Swapping side chains in a nanobody against a Prevotella DUF306 protein

The target was a DUF306 domain-containing protein from Prevotella, with this sequence: MKKNIFIIAMAAVMASACSSSKQVVSSADLNGEWTIEKVNGTAINKNAGDEIPFLGFEVDKKNVYGCTGCNNLTGTMEIKDNKLDLSKMGCTRMLCADMTNEQIVLGALEKVNSFSIDENGNLILSNKQGKAVIELAKKK

The binder, a nanobody numbered here sequentially along its chain, started out as: EVQLVESGGGLVQPGRSLTLSCAASGFTFSTATMGWYRQAPGKQRELVAAIEGSSPTYADSVKGRFTISRDNAKNSIYLQMNSLRPEDTALYYCAAMPLGRLGVYWGQGTQVTVSS

Predicted starting complex, target first:
């Protein structure tokens, strides 16, 4: 009956290592174009405009670009660890017939403080409280 | 704080005119794109007119009847609405896209009712 102790100890060690590992996110993981799928937990209406909203990142150049469905985004970013500063973004200033996606997307972009990649490879942009404000899928 | 305050709405008979005003504060007015939207009950908010710099654009439904203008000295835009129709009945909103800010900003709206 003493031989079962070794199995429990090995299983506990492996479980602790798996469950407590920090997700390490490299800034290079941001590279590429990411379709905006959700804003504040609500799915984007993909039928509201000519172009689906997206963000693109060029990490080596510190460039950010994208589209809100109405206006084009351009700007520079700063990255430190998982912190993401998008405060130096600009946007074209068109007033389109349907501004719904733009209003939602721009409002959420203003709140972005950090990023992470989830287990499905989706990009999560979060506010200062760590709450997801924009969820994006890699553009194919 | 960005503020947009509409005024000039009211009840008018078909064929009459109204002028809406929007007073703006909290941003550099002269470089902002400004516009008017409207929303009738049960309908989506729709663009009526926009002005970027001195260049206006209009929805087809109001072209030739409505005129947007801006006065940078008064930080204001106006909507002159002529030949009003019952279909123009809506809550009219001022909208702004300021330079150097991310976002579309809205006023509270002013009601226009066209009825005999």

Nobody measured binding here; every structure and every effect I describe came from a computational prediction.

The first variant made three swaps in the starting design, Thr33Leu + Gly35Tyr + Leu99Tyr. Here's the takeaway: predicted binding deteriorated sharply. In the starting binder, Thr33 of CDR1 had hydrogen-bonded to the backbone of target Arg93 and rested against both that residue and target Leu95. Binder Gly35 had grazed the same leucine, and binder Leu99, in CDR3, had leaned on the arginine. The variant could not be placed reliably on the target. A lost hydrogen bond or added bulk might have been responsible, but we can't single out one swap. The starting design remained the template, by which I mean the best design so far, on which each new variant was built.

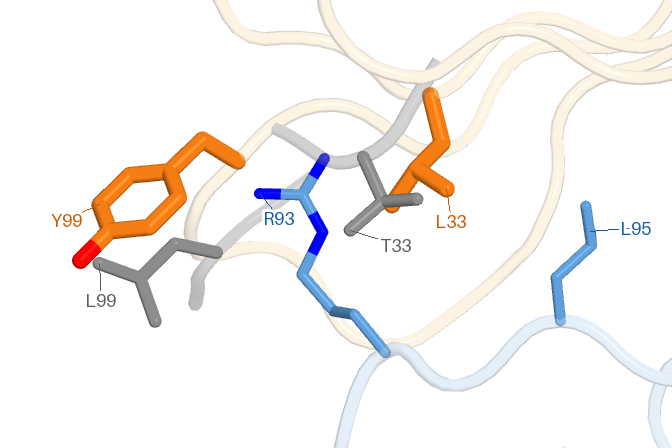
Thr33Leu and Leu99Tyr beside target Arg93 and Leu95, with old side chains in gray, new ones in orange and target residues in blue. Dashes in these pictures mark polar contacts in a single prediction; the text follows the consensus of the predictions, so the two can differ.

Next came Pro98Ile, in CDR3. Computationally, the binder carrying it bound comparably to the template. Proline had only brushed target Arg93, and isoleucine did the same. Apparently the loop did not depend on proline's rigid ring, and the branched side chain found nothing more to hold. The template stayed as it was.

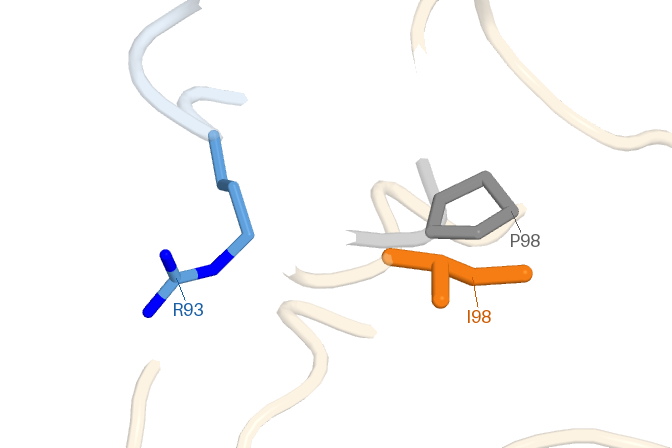
Pro98Ile next to target Arg93.

When Gly35Arg went into CDR1, predicted affinity for the target fell steeply. Glycine, which has no side chain, had sat just within reach of target Leu95, and with arginine there no trustworthy arrangement of the complex emerged. My reading is that a long, charged side chain had no room beside that leucine. Crowding would also fit the earlier variant that put tyrosine here. The swap was dropped.

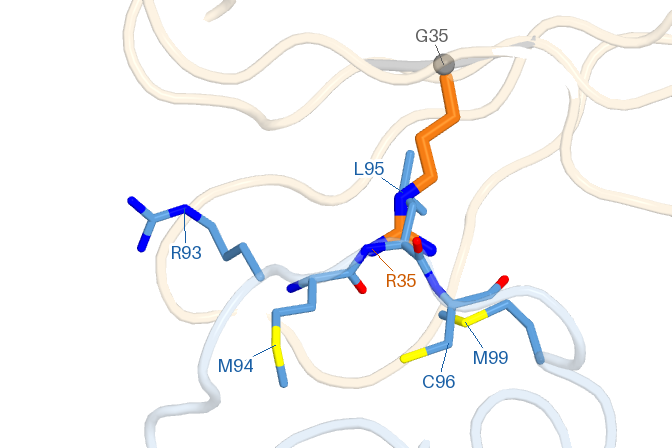
Gly35Arg, laid onto the earlier design's pose, with target Arg93, Met94, Leu95, Cys96 and Met99.

Following Met97Asn, in CDR3, the modelled complex showed essentially unchanged binding. Methionine had lain against target Arg93 and Leu95. Asparagine kept the arginine contact, gave up the leucine, and used its amide to hydrogen-bond to the backbone of target Met94. Meanwhile, binder Val104 settled against target Leu95. It looked like an even trade, with new contacts making up for the lost one, and the template kept its methionine.

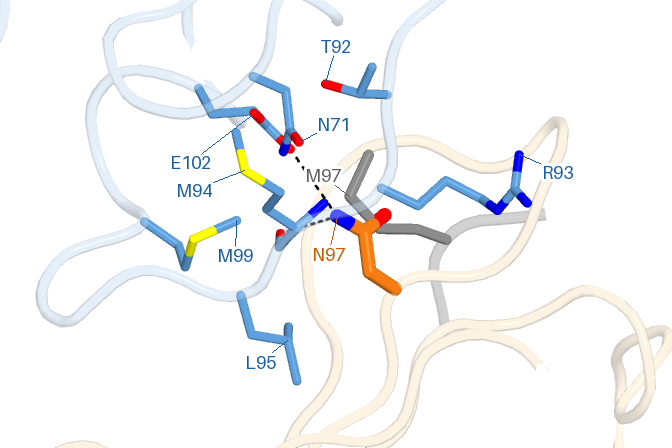
Met97Asn among target residues including Arg93, Met94, Leu95 and Glu102.

For Thr33Tyr, the predicted effect on binding was unfavorable. Threonine's short side chain had offered a hydroxyl to the backbone of target Arg93 while fitting against target Leu95. Tyrosine also has a hydroxyl, but carries it at the far end of a large ring, probably too far out to do the same job. That remains an inference, because the variant's position on the target was uncertain. Threonine stayed.

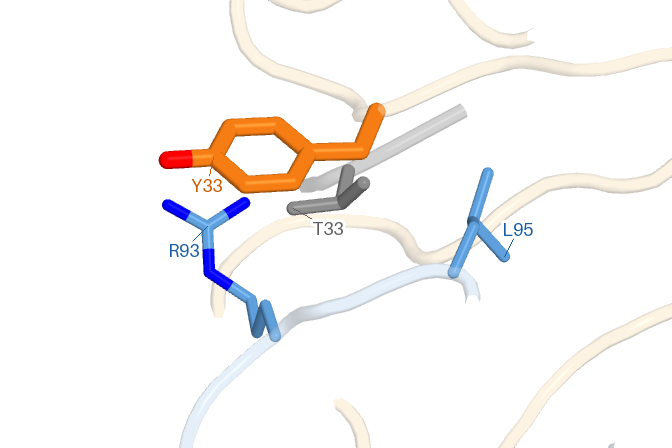
Thr33Tyr with target Arg93 and Leu95.

Now consider Val104Leu, in CDR3. The takeaway was that predicted binding improved. Valine had only skimmed target Met99 and Glu102, whereas leucine packed against target Met99, in a loop, and target Gln103, in a helix. Leucine is similarly hydrophobic but reaches one carbon farther, and that seems to have been enough to close a small gap. This variant became the template.

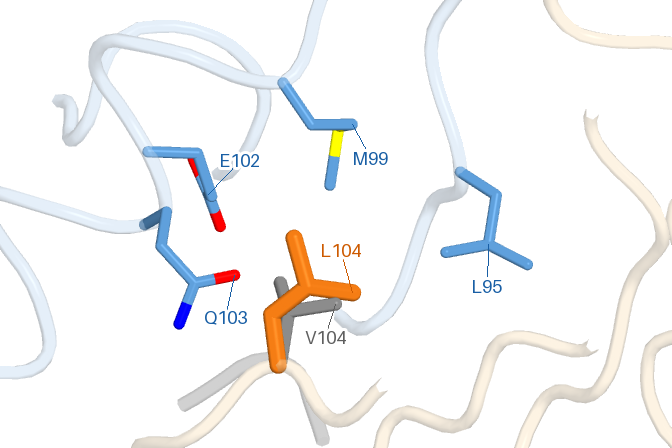
Val104Leu with target Leu95, Met99, Glu102 and Gln103.

Computationally, the binder carrying Met34Ile, in CDR1, bound about as well as this new template. Both the old and the new side chain made only glancing contact with target Leu95. In nanobodies this residue generally points into the domain's own core, which may be why the target hardly noticed one hydrophobic group replacing another. The swap was not carried forward.

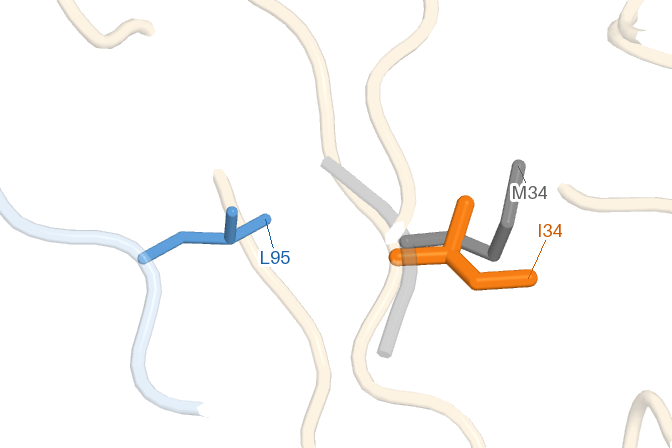
Met34Ile near target Leu95.

When Leu104Thr was put into the binder, its computed affinity dropped a long way. Leucine's close fit against target Met99 and Gln103 gave way to faint contacts with those two and with target Leu95 and Glu102. Threonine is about the size of valine and more polar, so it probably reopened the gap while offering a poorer partner for the target's greasy methionine. Leucine kept its place.

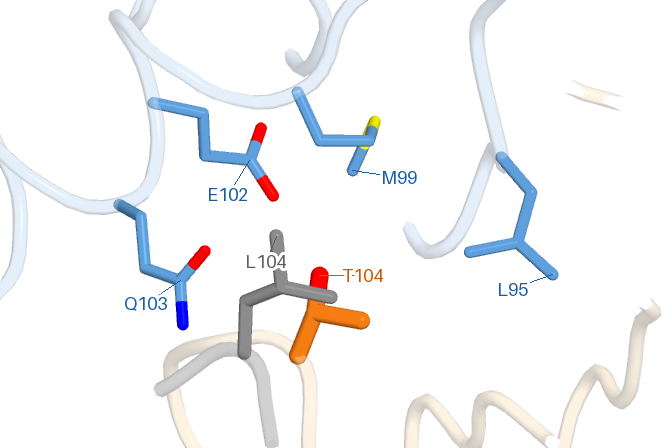
Leu104Thr with target Leu95, Met99, Glu102 and Gln103.

Following Thr33Glu, the complex showed impaired binding in the prediction. Glutamate still lay against target Arg93 and Leu95, but the hydrogen bond to the arginine's backbone was gone. You might expect an acid beside an arginine to form a salt bridge, yet none appeared. Elsewhere, binder Leu47, in the framework, gained a backbone-to-backbone hydrogen bond with target Ala97, which was evidently not enough to compensate. This suggests that threonine's precisely placed hydroxyl mattered more than a complementary charge nearby. The template was unchanged.

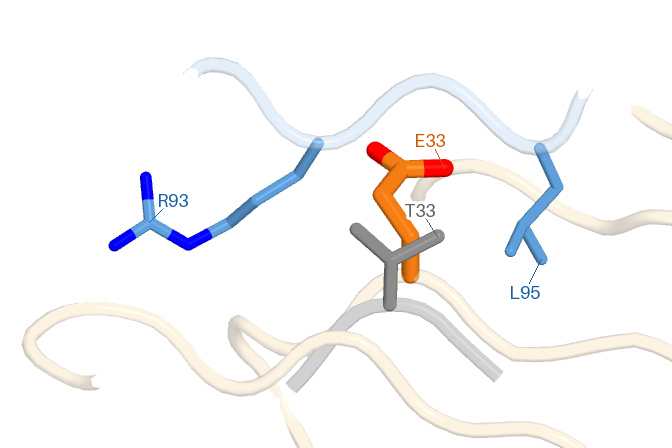
Thr33Glu beside target Arg93 and Leu95.

For Met34Tyr, the computed effect on binding was neutral. Tyrosine, like methionine and isoleucine before it, scarcely reached target Leu95. Three quite different shapes had now given much the same answer, so this side chain seemed to contribute little to the interface, despite sitting between two sensitive neighbors. Methionine was retained.

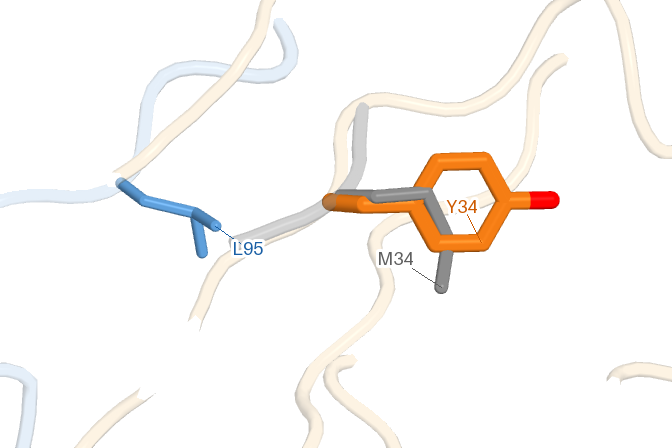
Met34Tyr near target Leu95.

Then came Met34Ile + Glu52Tyr + Met97Glu, one swap in each CDR. The takeaway here was a severe deterioration in predicted binding. In the template, binder Met34 had lightly touched target Leu95, binder Glu52 had lightly touched target Arg93, and binder Met97 had packed against both. The variant gave no dependable structure of the complex to compare with that. Since Met34Ile had been harmless alone, suspicion falls on the other two swaps: one removed a negative charge near target Arg93, and the other introduced one near target Glu102. Either could have hurt, and all three were discarded.

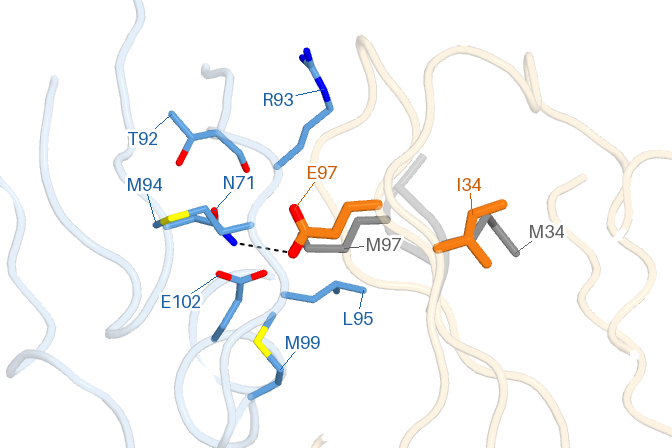
Met97Glu and Met34Ile among target residues including Arg93, Leu95 and Glu102.

Computationally, the binder carrying Ser54Thr + Arg101Glu + Leu104Val compared very unfavorably with the template. Neither binder Ser54, in CDR2, nor binder Arg101, in CDR3, had held a lasting contact with the target, while binder Leu104 had rested on target Met99 and Gln103. No convincing binding position was found after the swaps. Going back to valine undid an earlier gain and plausibly accounted for some of the loss, but the charge reversal or the new threonine could have contributed too. The template stood.

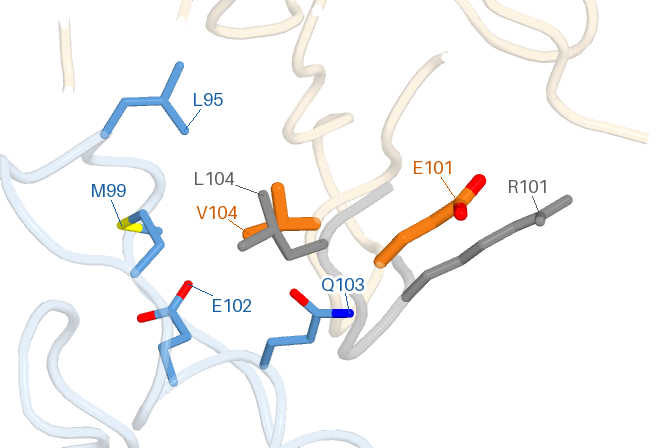
Leu104Val and Arg101Glu with target Leu95, Met99, Glu102 and Gln103.

When Thr33Tyr went in again, this time on the template containing Leu104, predicted affinity fell heavily. Threonine had been holding the backbone of target Arg93, and once more the tyrosine variant could not be positioned with confidence. The better packing in CDR3 apparently could not make up for a bulky ring at this spot in CDR1. The swap was set aside.

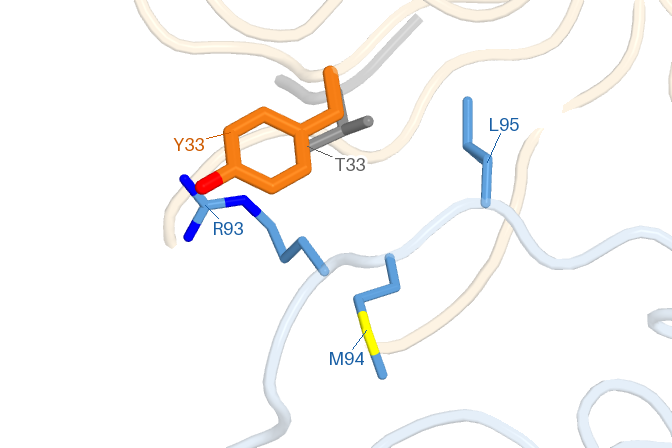
Thr33Tyr with target Arg93, Met94 and Leu95.

Following Glu52Thr, in CDR2, the modelled complex showed badly impaired binding. Glutamate had made only marginal contact with target Arg93, and the threonine variant had no reliable placement, so the contacts don't explain a loss this large. Perhaps the acid attracted the arginine from a distance, or helped to shape its own loop. Either idea would fit the earlier variant with tyrosine here. Glutamate stayed in the template.

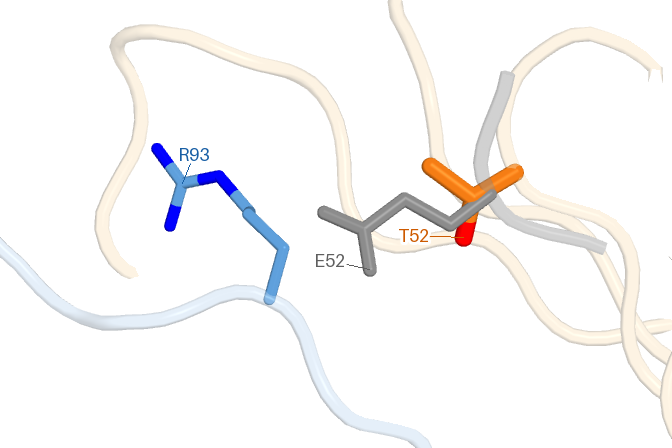
Glu52Thr near target Arg93.

For Met97Lys, the predicted effect on binding was favorable. Lysine preserved methionine's packing against target Arg93 and Leu95 and added a salt bridge to target Glu102. Think of lysine as a hydrocarbon arm with a positive tip: the arm could stand in for methionine while the tip reached the acid on the target's helix. That reading fits the other variants at this position, since asparagine had merely traded one contact for another, and glutamate, tried only in combination, had brought the opposite charge. This variant became the template, now carrying Lys97 and Leu104.

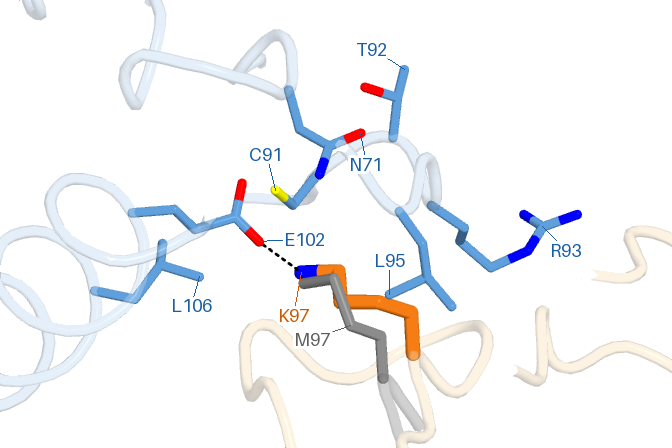
Met97Lys among target residues including Arg93, Leu95, Glu102 and Leu106.

Now take Ser54Thr + Pro98Ile + Arg101Leu. Here's the takeaway: computed binding improved. Binder positions 54 and 101 had no persistent target contact before or after, and position 98 still only brushed target Arg93. The one gain lay elsewhere, as binder Trp106, in the framework, recovered the packing against target Gln103 that it had shown in the starting design. The swapped residues' own contacts don't explain the result, though a subtle shift of CDR3 might. Pro98Ile alone had been neutral on an earlier template, and the other two were never tested singly, so no one swap gets the credit. All three were kept.

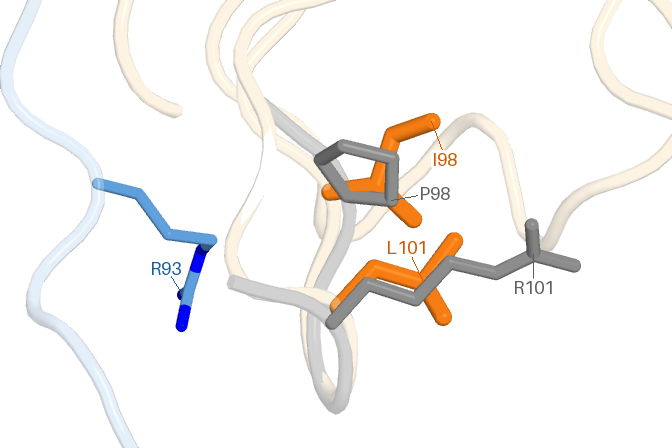
Pro98Ile and Arg101Leu with target Arg93.

That variant was the best design overall, differing from the start by Ser54Thr + Met97Lys + Pro98Ile + Arg101Leu + Val104Leu. It was predicted to bind far better than the starting nanobody, with moderate confidence in the modelled interface.

Its sequence was: EVQLVESGGGLVQPGRSLTLSCAASGFTFSTATMGWYRQAPGKQRELVAAIEGTSPTYADSVKGRFTISRDNAKNSIYLQMNSLRPEDTALYYCAAKILGLLGLYWGQGTQVTVSS

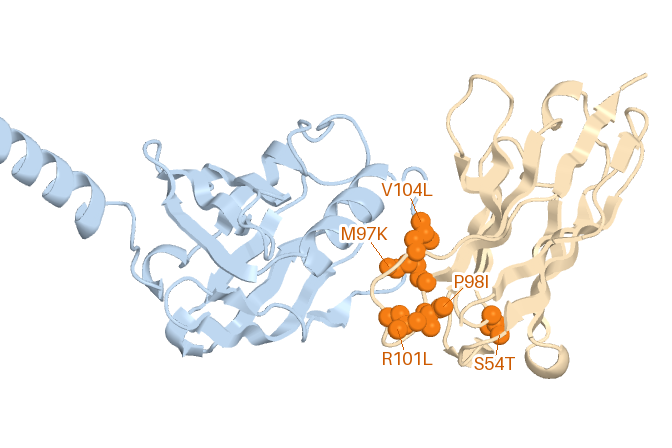
The whole final complex, with the target in pale blue, the binder in pale orange and the side chains that differ from the start as orange spheres.

So what did this target want from a binder? The predictions favored a close grip on the target loop running from Arg93 to Met99. Binder Thr31 hydrogen-bonded to target Arg93 through its backbone, while binder Thr33 and Tyr37 offered hydroxyls to the backbones of target Arg93 and Cys96. Around those bonds lay nonpolar packing: binder Tyr37 and Ala50 on target Leu95, binder Leu47 on target Ala97, and binder Leu99 on target Arg93.

Toward the target's helix, the predictions favored reach. Binder position 97 did best with a long, positively charged side chain that met target Glu102, and position 104 with a hydrophobic one long enough to touch target Met99 and Gln103. Binder Trp106 also held that glutamine, and binder Leu102 covered the target's strand from Met89 to Cys91 along with target Leu106.

As for what to avoid, the predictions argued against a bulky or acidic replacement for binder Thr33, a large side chain in place of binder Gly35, and a short or polar one at binder position 104. They also favored leaving binder Glu52 alone, however slight its contact with the target looked.